# Fitting a helix against the loops of a phospholipid-binding protein

How do you cover an oily patch of protein without burying the polar groups around it? That is the problem at this site, where aromatic rings and prolines, mostly on loops, lie beside charged side chains and backbone groups that need hydrogen-bond partners.

Our target is a PBP-family phospholipid-binding protein from Bacteroidota, possibly just one domain of it: MPFFIFESMKNFKVTSTSLESQMSNRQVFNDFGLSGDNLSPELSLTGVPEGTGSFVIICHDADAPTPSGWWHWCAFNIPATCLEIEEGGTNLPNTVVETKNDFGSYGYGGACPPPGHGDHAYTFTVYAIKEAHLDLDKDTTPAMVMFMIKDSVLAKASLVSYFGR

We start from this 91-residue minibinder: QHNDKKKEKKEMLKLFRKEMEEKFEKFLEEAAEERGGGEDEEELEADFKWFMNMFMFRMKNAMEDGDPDFEEAYEFFEKMVEQLLSEFFIR

The two are predicted to dock like this:
Amino acid sequence: MPFFIFESMKNFKVTSTSLESQMSNRQVFNDFGLSGDNLSPELSLTGVPEGTGSFVIICHDADAPTPSGWWHWCAFNIPATCLEIEEGGTNLPNTVVETKNDFGSYGYGGACPPPGHGDHAYTFTVYAIKEAHLDLDKDTTPAMVMFMIKDSVLAKASLVSYFGR
Amino acid sequence: QHNDKKKEKKEMLKLFRKEMEEKFEKFLEEAAEERGGGEDEEELEADFKWFMNMFMFRMKNAMEDGDPDFEEAYEFFEKMVEQLLSEFFIR
Repeated sequence: MPFFIFESMKNFKVTSTSLESQMSNRQVFNDFGLSGDNLSPELSLTGVPEGTGSFVIICHDADAPTPSGWWHWCAFNIPATCLEIEEGGTNLPNTVVETKNDFGSYGYGGACPPPGHGDHAYTFTVYAIKEAHLDLDKDTTPAMVMFMIKDSVLAKASLVSYFGR
Repeated sequence: QHNDKKKEKKEMLKLFRKEMEEKFEKFLEEAAEERGGGEDEEELEADFKWFMNMFMFRMKNAMEDGDPDFEEAYEFFEKMVEQLLSEFFIR
């Protein structure tokens, strides 16, 4: 087995000035009794593997009461030179594709757990992939994006933020 | 007219929500008689309300983007509710 692939994955890291263990109101949804700001978090990347062509970002809530959880965010074709993604995605170049999230909107939809569930874990994962460009459109589902890149991932890094009501 | 069709679809969704909420309340009453009330029923009600809110929100977004296929949306919603109810009865 290629030992170097494990070392590369261990070195790739994501940090955030937006995300703490307790999710701030800035990343919470803005409807259904929630008055959050509905902003994607700032994400900063270090230790990017050699050969990375682009990044893919996923935010997923596996604790949602559906068979597939809840896909809050899927963005791909993020250039390998983009090592910091600003809060609200304000610095994403036009090459970036944001798919529909499970709210049916394009881009990020904030945390919106059912009342009374306790905390849900909202996992933000960044994938460093070989391809500089995925020839997929914005109507590609997050699950299909994940399937299409499964053999292309050089490394991944995650942050988890918790929110409940 | 475009506005008339959009208004008719919004009214149809409103009636659908009301009908499904009434059916779900009746289901909860029958389940409480058989199993008693408690924490499981509160979670089920919260999950159902959450599903209904998500369905209505997705349909609103789809109407703004175009002319959605309501039959596919109804099938999606029905499958989610069926799974929610089956998990409740397994417990």

The structures and binding changes that follow all come from computation, and no measurement has confirmed them.

The binder's second helix makes most of the contact. Its W50, F51, N53, M54 and F57 cover the target's P65, T66, W70, P114, F29, F32 and F103. At one end, binder D47 hydrogen-bonds to target H117. Toward the other, binder R58, N61 and D65 meet the target loop from K100 to S105. Each candidate is built on the current lead, initially this design, and substitutions always refer to the binder.

## F51P/N53Q/R58L

This candidate is expected to be a much weaker binder than the starting design. No reliable complex emerges, so we reason from the old contacts. F51 rests on target T66, N53 on F32, and R58 forms a salt bridge with D102. Leucine cannot keep that bridge, and proline probably disrupts the helix.

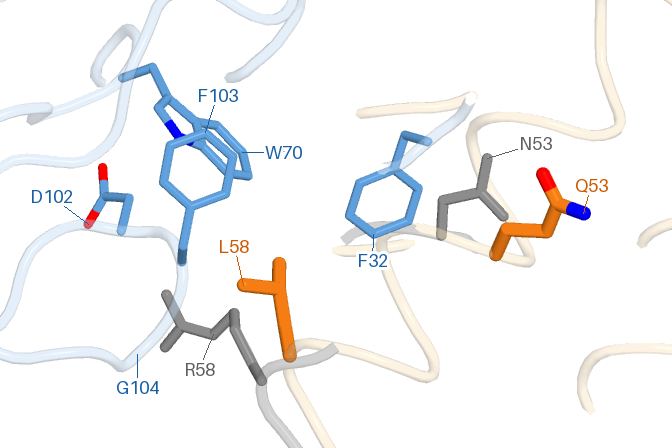
R58L and N53Q near target F32, D102 and F103, with old side chains in gray, new ones in orange and target residues in blue. Only one of the repeated predictions is pictured each time, with dashes for its possible hydrogen bonds; only those that persist from model to model count as bonds in the text.

## A46I/D47L/N53H

Together, these substitutions are predicted to diminish binding. I46 only grazes target P115, and H53 lies against F32 as asparagine does. L47 packs against P65 and P114 but gives up the hydrogen bond to H117. Perhaps extra nonpolar contact is poor compensation for that bond.

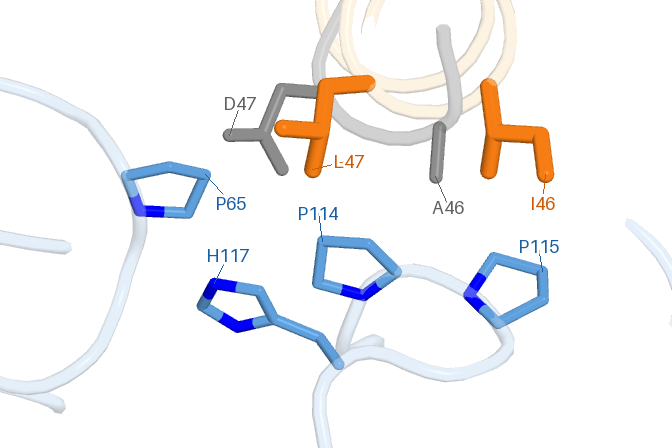
D47L and A46I beside target P65, P114, P115 and H117.

## E43S/R58V/M80E

This candidate scores below the current lead. S43 loses a faint contact with target H117, and E80 trades packing on T66 and P67 for a hydrogen bond to S68. V58 still touches F103 but loses every link to D102, while binder N61 lets go of G104 and S105. New contacts form elsewhere with target K100 and W70, apparently too little to offset the losses.

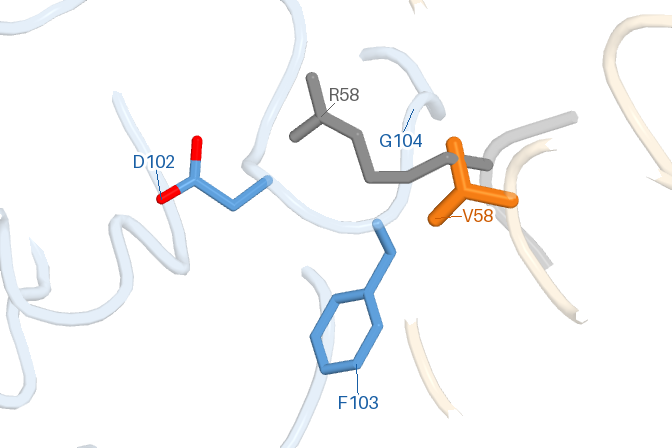
R58V next to target D102, F103 and G104.

## F51L/R58E/D65G

Here the design underperforms badly in silico, and its placement on the target is uncertain. Charge is a plausible cause: E58 would put an acid beside target D102, and glycine removes the salt bridge from D65 to target K100. Leucine also shrinks the side chain facing T66.

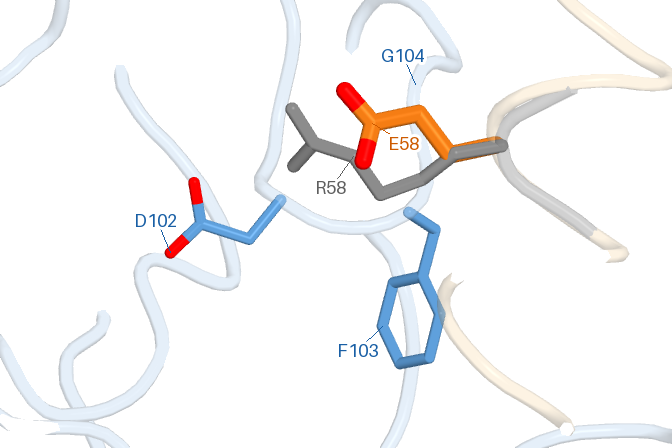
R58E with target D102, F103 and G104.

## W50F/M54Q/R58L

We get a candidate expected to be a far weaker binder, with no dependable model of the complex. In the current lead, W50 lies against target P65, W70 and P114 and hydrogen-bonds to the backbone of C112. Phenylalanine lacks the ring NH for that bond. Glutamine brings a polar amide where M54 meets aromatic rings, and L58 forfeits the pairing with D102. Any of these could contribute.

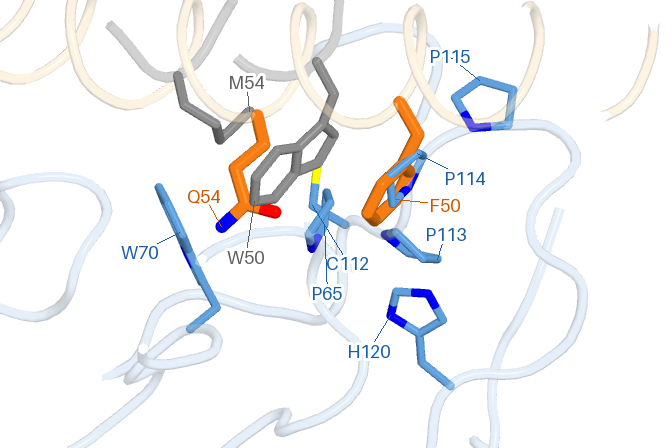
W50F and M54Q, overlaid on the earlier design's pose, near target P65, W70, C112 and P114.

## F57L

This single substitution is predicted to boost binding, and it becomes the current lead. Leucine touches target F29, F32 and F103, just as phenylalanine does, so the contacts alone don't explain the gain. It may simply fit among those rings more comfortably.

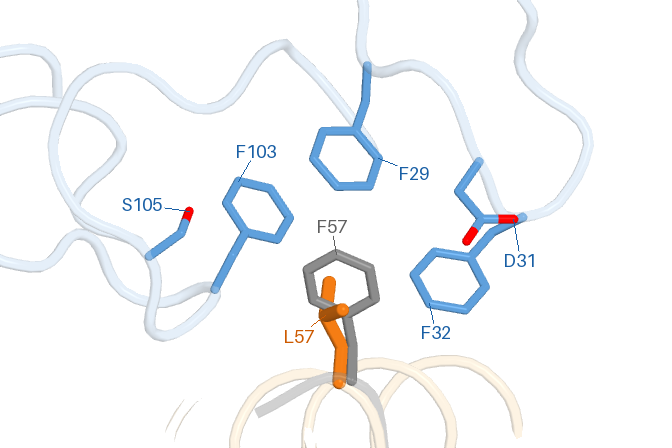
F57L among target F29, F32 and F103.

## L57Y/N61Y/D65E

The candidate scores far below our new lead. Y57 keeps the same phenylalanine neighbors. Y61 lies on target G104 and S105 without asparagine's hydrogen bond to the F103 backbone, and E65 makes no lasting contact with K100. Binder R58 also loses its salt bridge, and F51 its contact with target P65. The bulky tyrosines may be nudging the helix out of place.

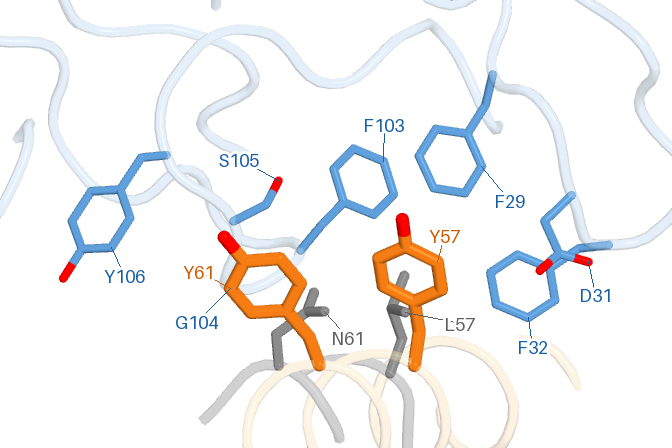
L57Y and N61Y against target F29, F32, F103, G104 and S105.

## D47V/L57N/D65K

This combination is predicted to diminish binding sharply, and it yields no trustworthy bound structure. Each substitution looks mismatched to the old partners. Valine cannot hydrogen-bond to target H117, asparagine is polar where leucine meets phenylalanines, and lysine would bring a like charge to K100.

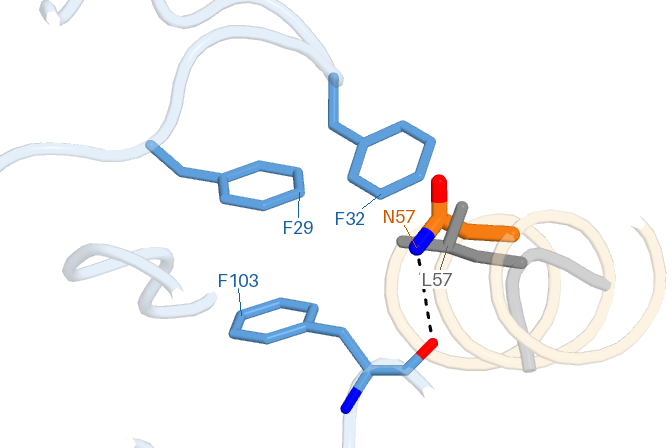
L57N with target F29, F32 and F103.

## D47P/F51A/M54L

Again we have a candidate that underperforms in silico by a wide margin. P47 loses target P65 and H117 and merely brushes P115, while A51 no longer reaches P65 or T66. L54 keeps methionine's aromatic partners. Binder W50, though, slips from target T66 and W70 toward P113, suggesting that this end of the helix has shifted.

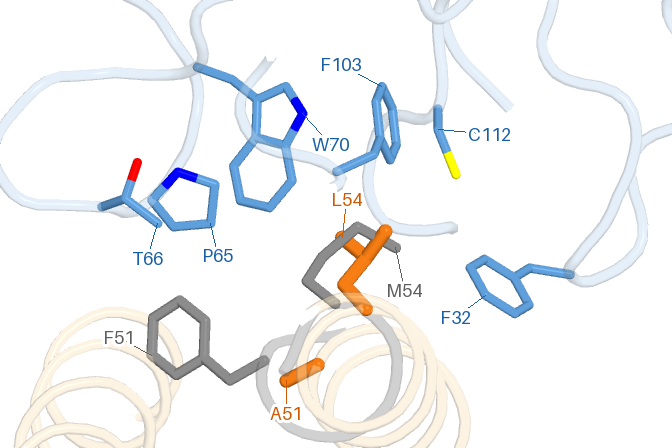
M54L and F51A near target F32, P65, T66, W70 and F103.

## E45R/R58Q/E82D

This candidate is expected to be a stronger binder, and all its substitutions carry forward. Positions 45 and 82 have no sustained target contact before or after. Q58 gives up the salt bridge but keeps the hydrogen bond to the backbone of target D102 and the packing on F103. Binder M54 gains target C112, while D47 loses P65 and M80 loses T66.

So the salt bridge appears dispensable. The backbone bond may matter more, though we cannot credit the gain to glutamine alone.

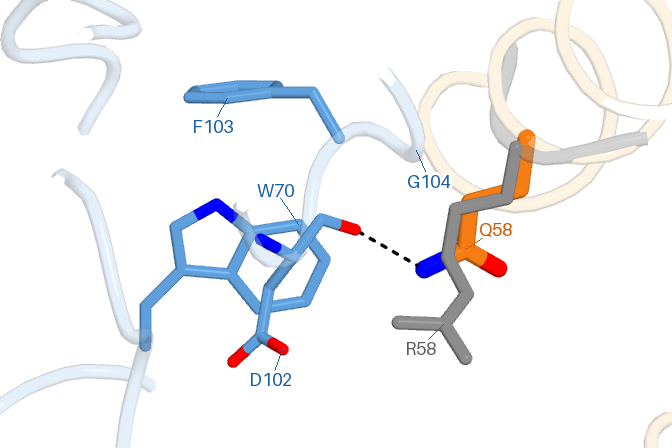
R58Q alongside target D102, F103 and G104.

## N53D

The candidate scores about level with the current lead, which we keep. Aspartate rests on target F32 as asparagine does, although binder M54 loses its touch on C112. The similar shape seems to suffice, with the added charge making little difference.

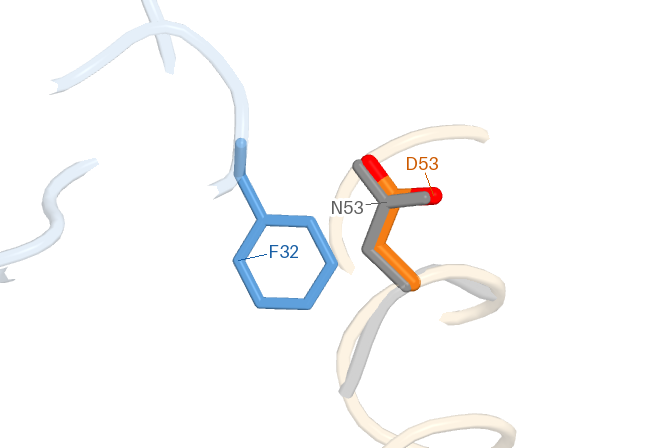
N53D beside target F32.

## R35G/N61H/F76R

This design outperforms the current lead in silico and replaces it. Position 35, in a loop, and position 76, in the third helix, make no persistent target contact in either form. H61 drops the hydrogen bond to the backbone of target F103 and lies across G104 and S105. A compact ring may suit that stretch, but the distant substitutions could equally be helping through the binder's own fold.

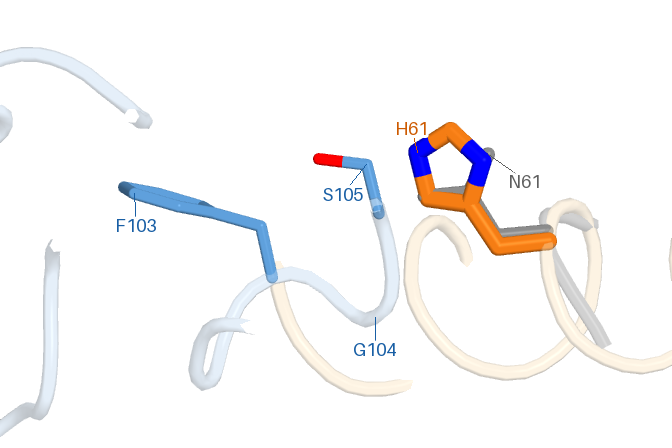
N61H by target F103, G104 and S105.

## D47E/L57I/Q58D

These conservative-looking substitutions are predicted to diminish binding greatly, leaving no credible docked structure. Glutamate lengthens the side chain that meets target H117, and isoleucine moves the branch at 57 closer to the backbone. Aspartate at 58 cannot donate glutamine's hydrogen bond and would probably repel target D102, echoing the earlier glutamate.

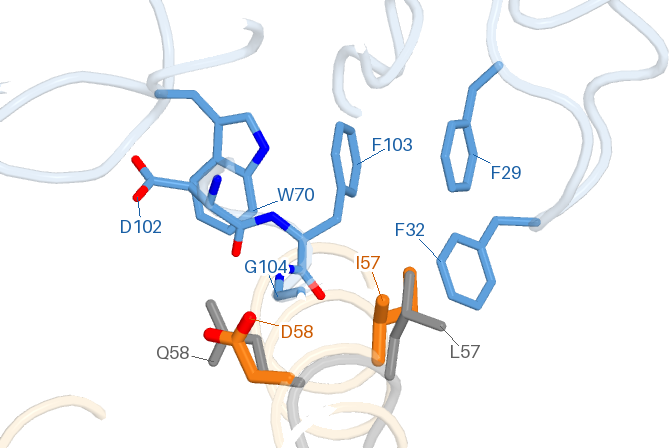
L57I and Q58D, superimposed on the earlier design's pose, near target F29, F32, D102 and F103.

## F51Y/M54L/L57V

The result scores well below the current lead. Y51 exchanges packing on target P65 and T66 for a hydrogen bond to the P65 backbone. L54 keeps the aromatic contacts but misses C112. V57 reaches only F32, losing F29 and F103. Thinner packing along the helix is a likely explanation.

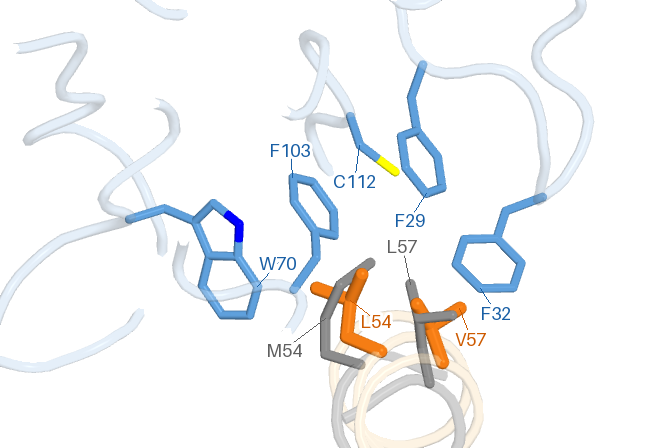
M54L and L57V amid target F29, F32, W70, F103 and C112.

## F51L/M54G/H61R

This candidate is expected to be a weaker binder. L51 hardly reaches target T66, and G54 is left just skimming F32 and W70. R61 keeps the packing on G104 and S105 and adds hydrogen bonds to S105 and the F103 backbone. Those bonds may soften the loss, but they don't seem to repay a hollowed-out center.

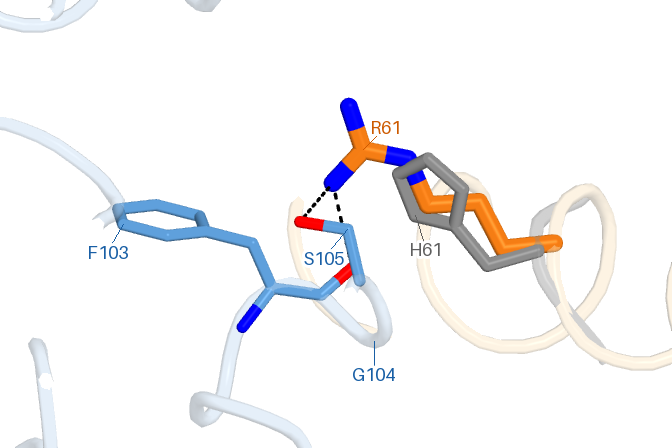
H61R with target F103, G104 and S105.

## The design we end with

The best design overall is the R35G/N61H/F76R candidate, which inherits F57L and E45R/R58Q/E82D. It scores far above the starting design, and its interface is modelled with confidence.

Here is its sequence: QHNDKKKEKKEMLKLFRKEMEEKFEKFLEEAAEEGGGGEDEEELRADFKWFMNMFMLQMKHAMEDGDPDFEEAYERFEKMVDQLLSEFFIR

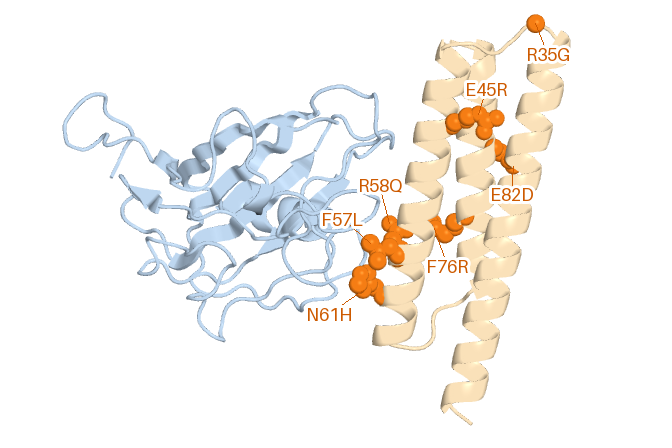
The whole final complex, with the target in pale blue, the binder in pale orange and side chains that differ from the start as orange spheres.

So what does this target want? The predictions favor a helix with a well-filled hydrophobic center. Binder W50 covers target P65, T66, W70 and P114 and bonds to the C112 backbone. F51 rests on P65 and T66, and flexible M54 reaches F32, W70, F103 and C112. Against target F29, F32 and F103, position 57 does best with leucine, the only gain traced to a single substitution.

Around that center, they favor aspartate at 47 for target H117 and at 65 for K100. Position 58 suits a side chain that donates a hydrogen bond to the D102 backbone, as glutamine does. Histidine at 61 lies on G104 and S105, and 53 accepts asparagine or aspartate against F32.

The warnings are less certain, because they come from combined substitutions. The predictions argue against proline in this helix, small or polar side chains in the center, tyrosine or beta-branched residues at 57, acids or purely nonpolar residues at 58, and a positive charge at 65 facing target K100.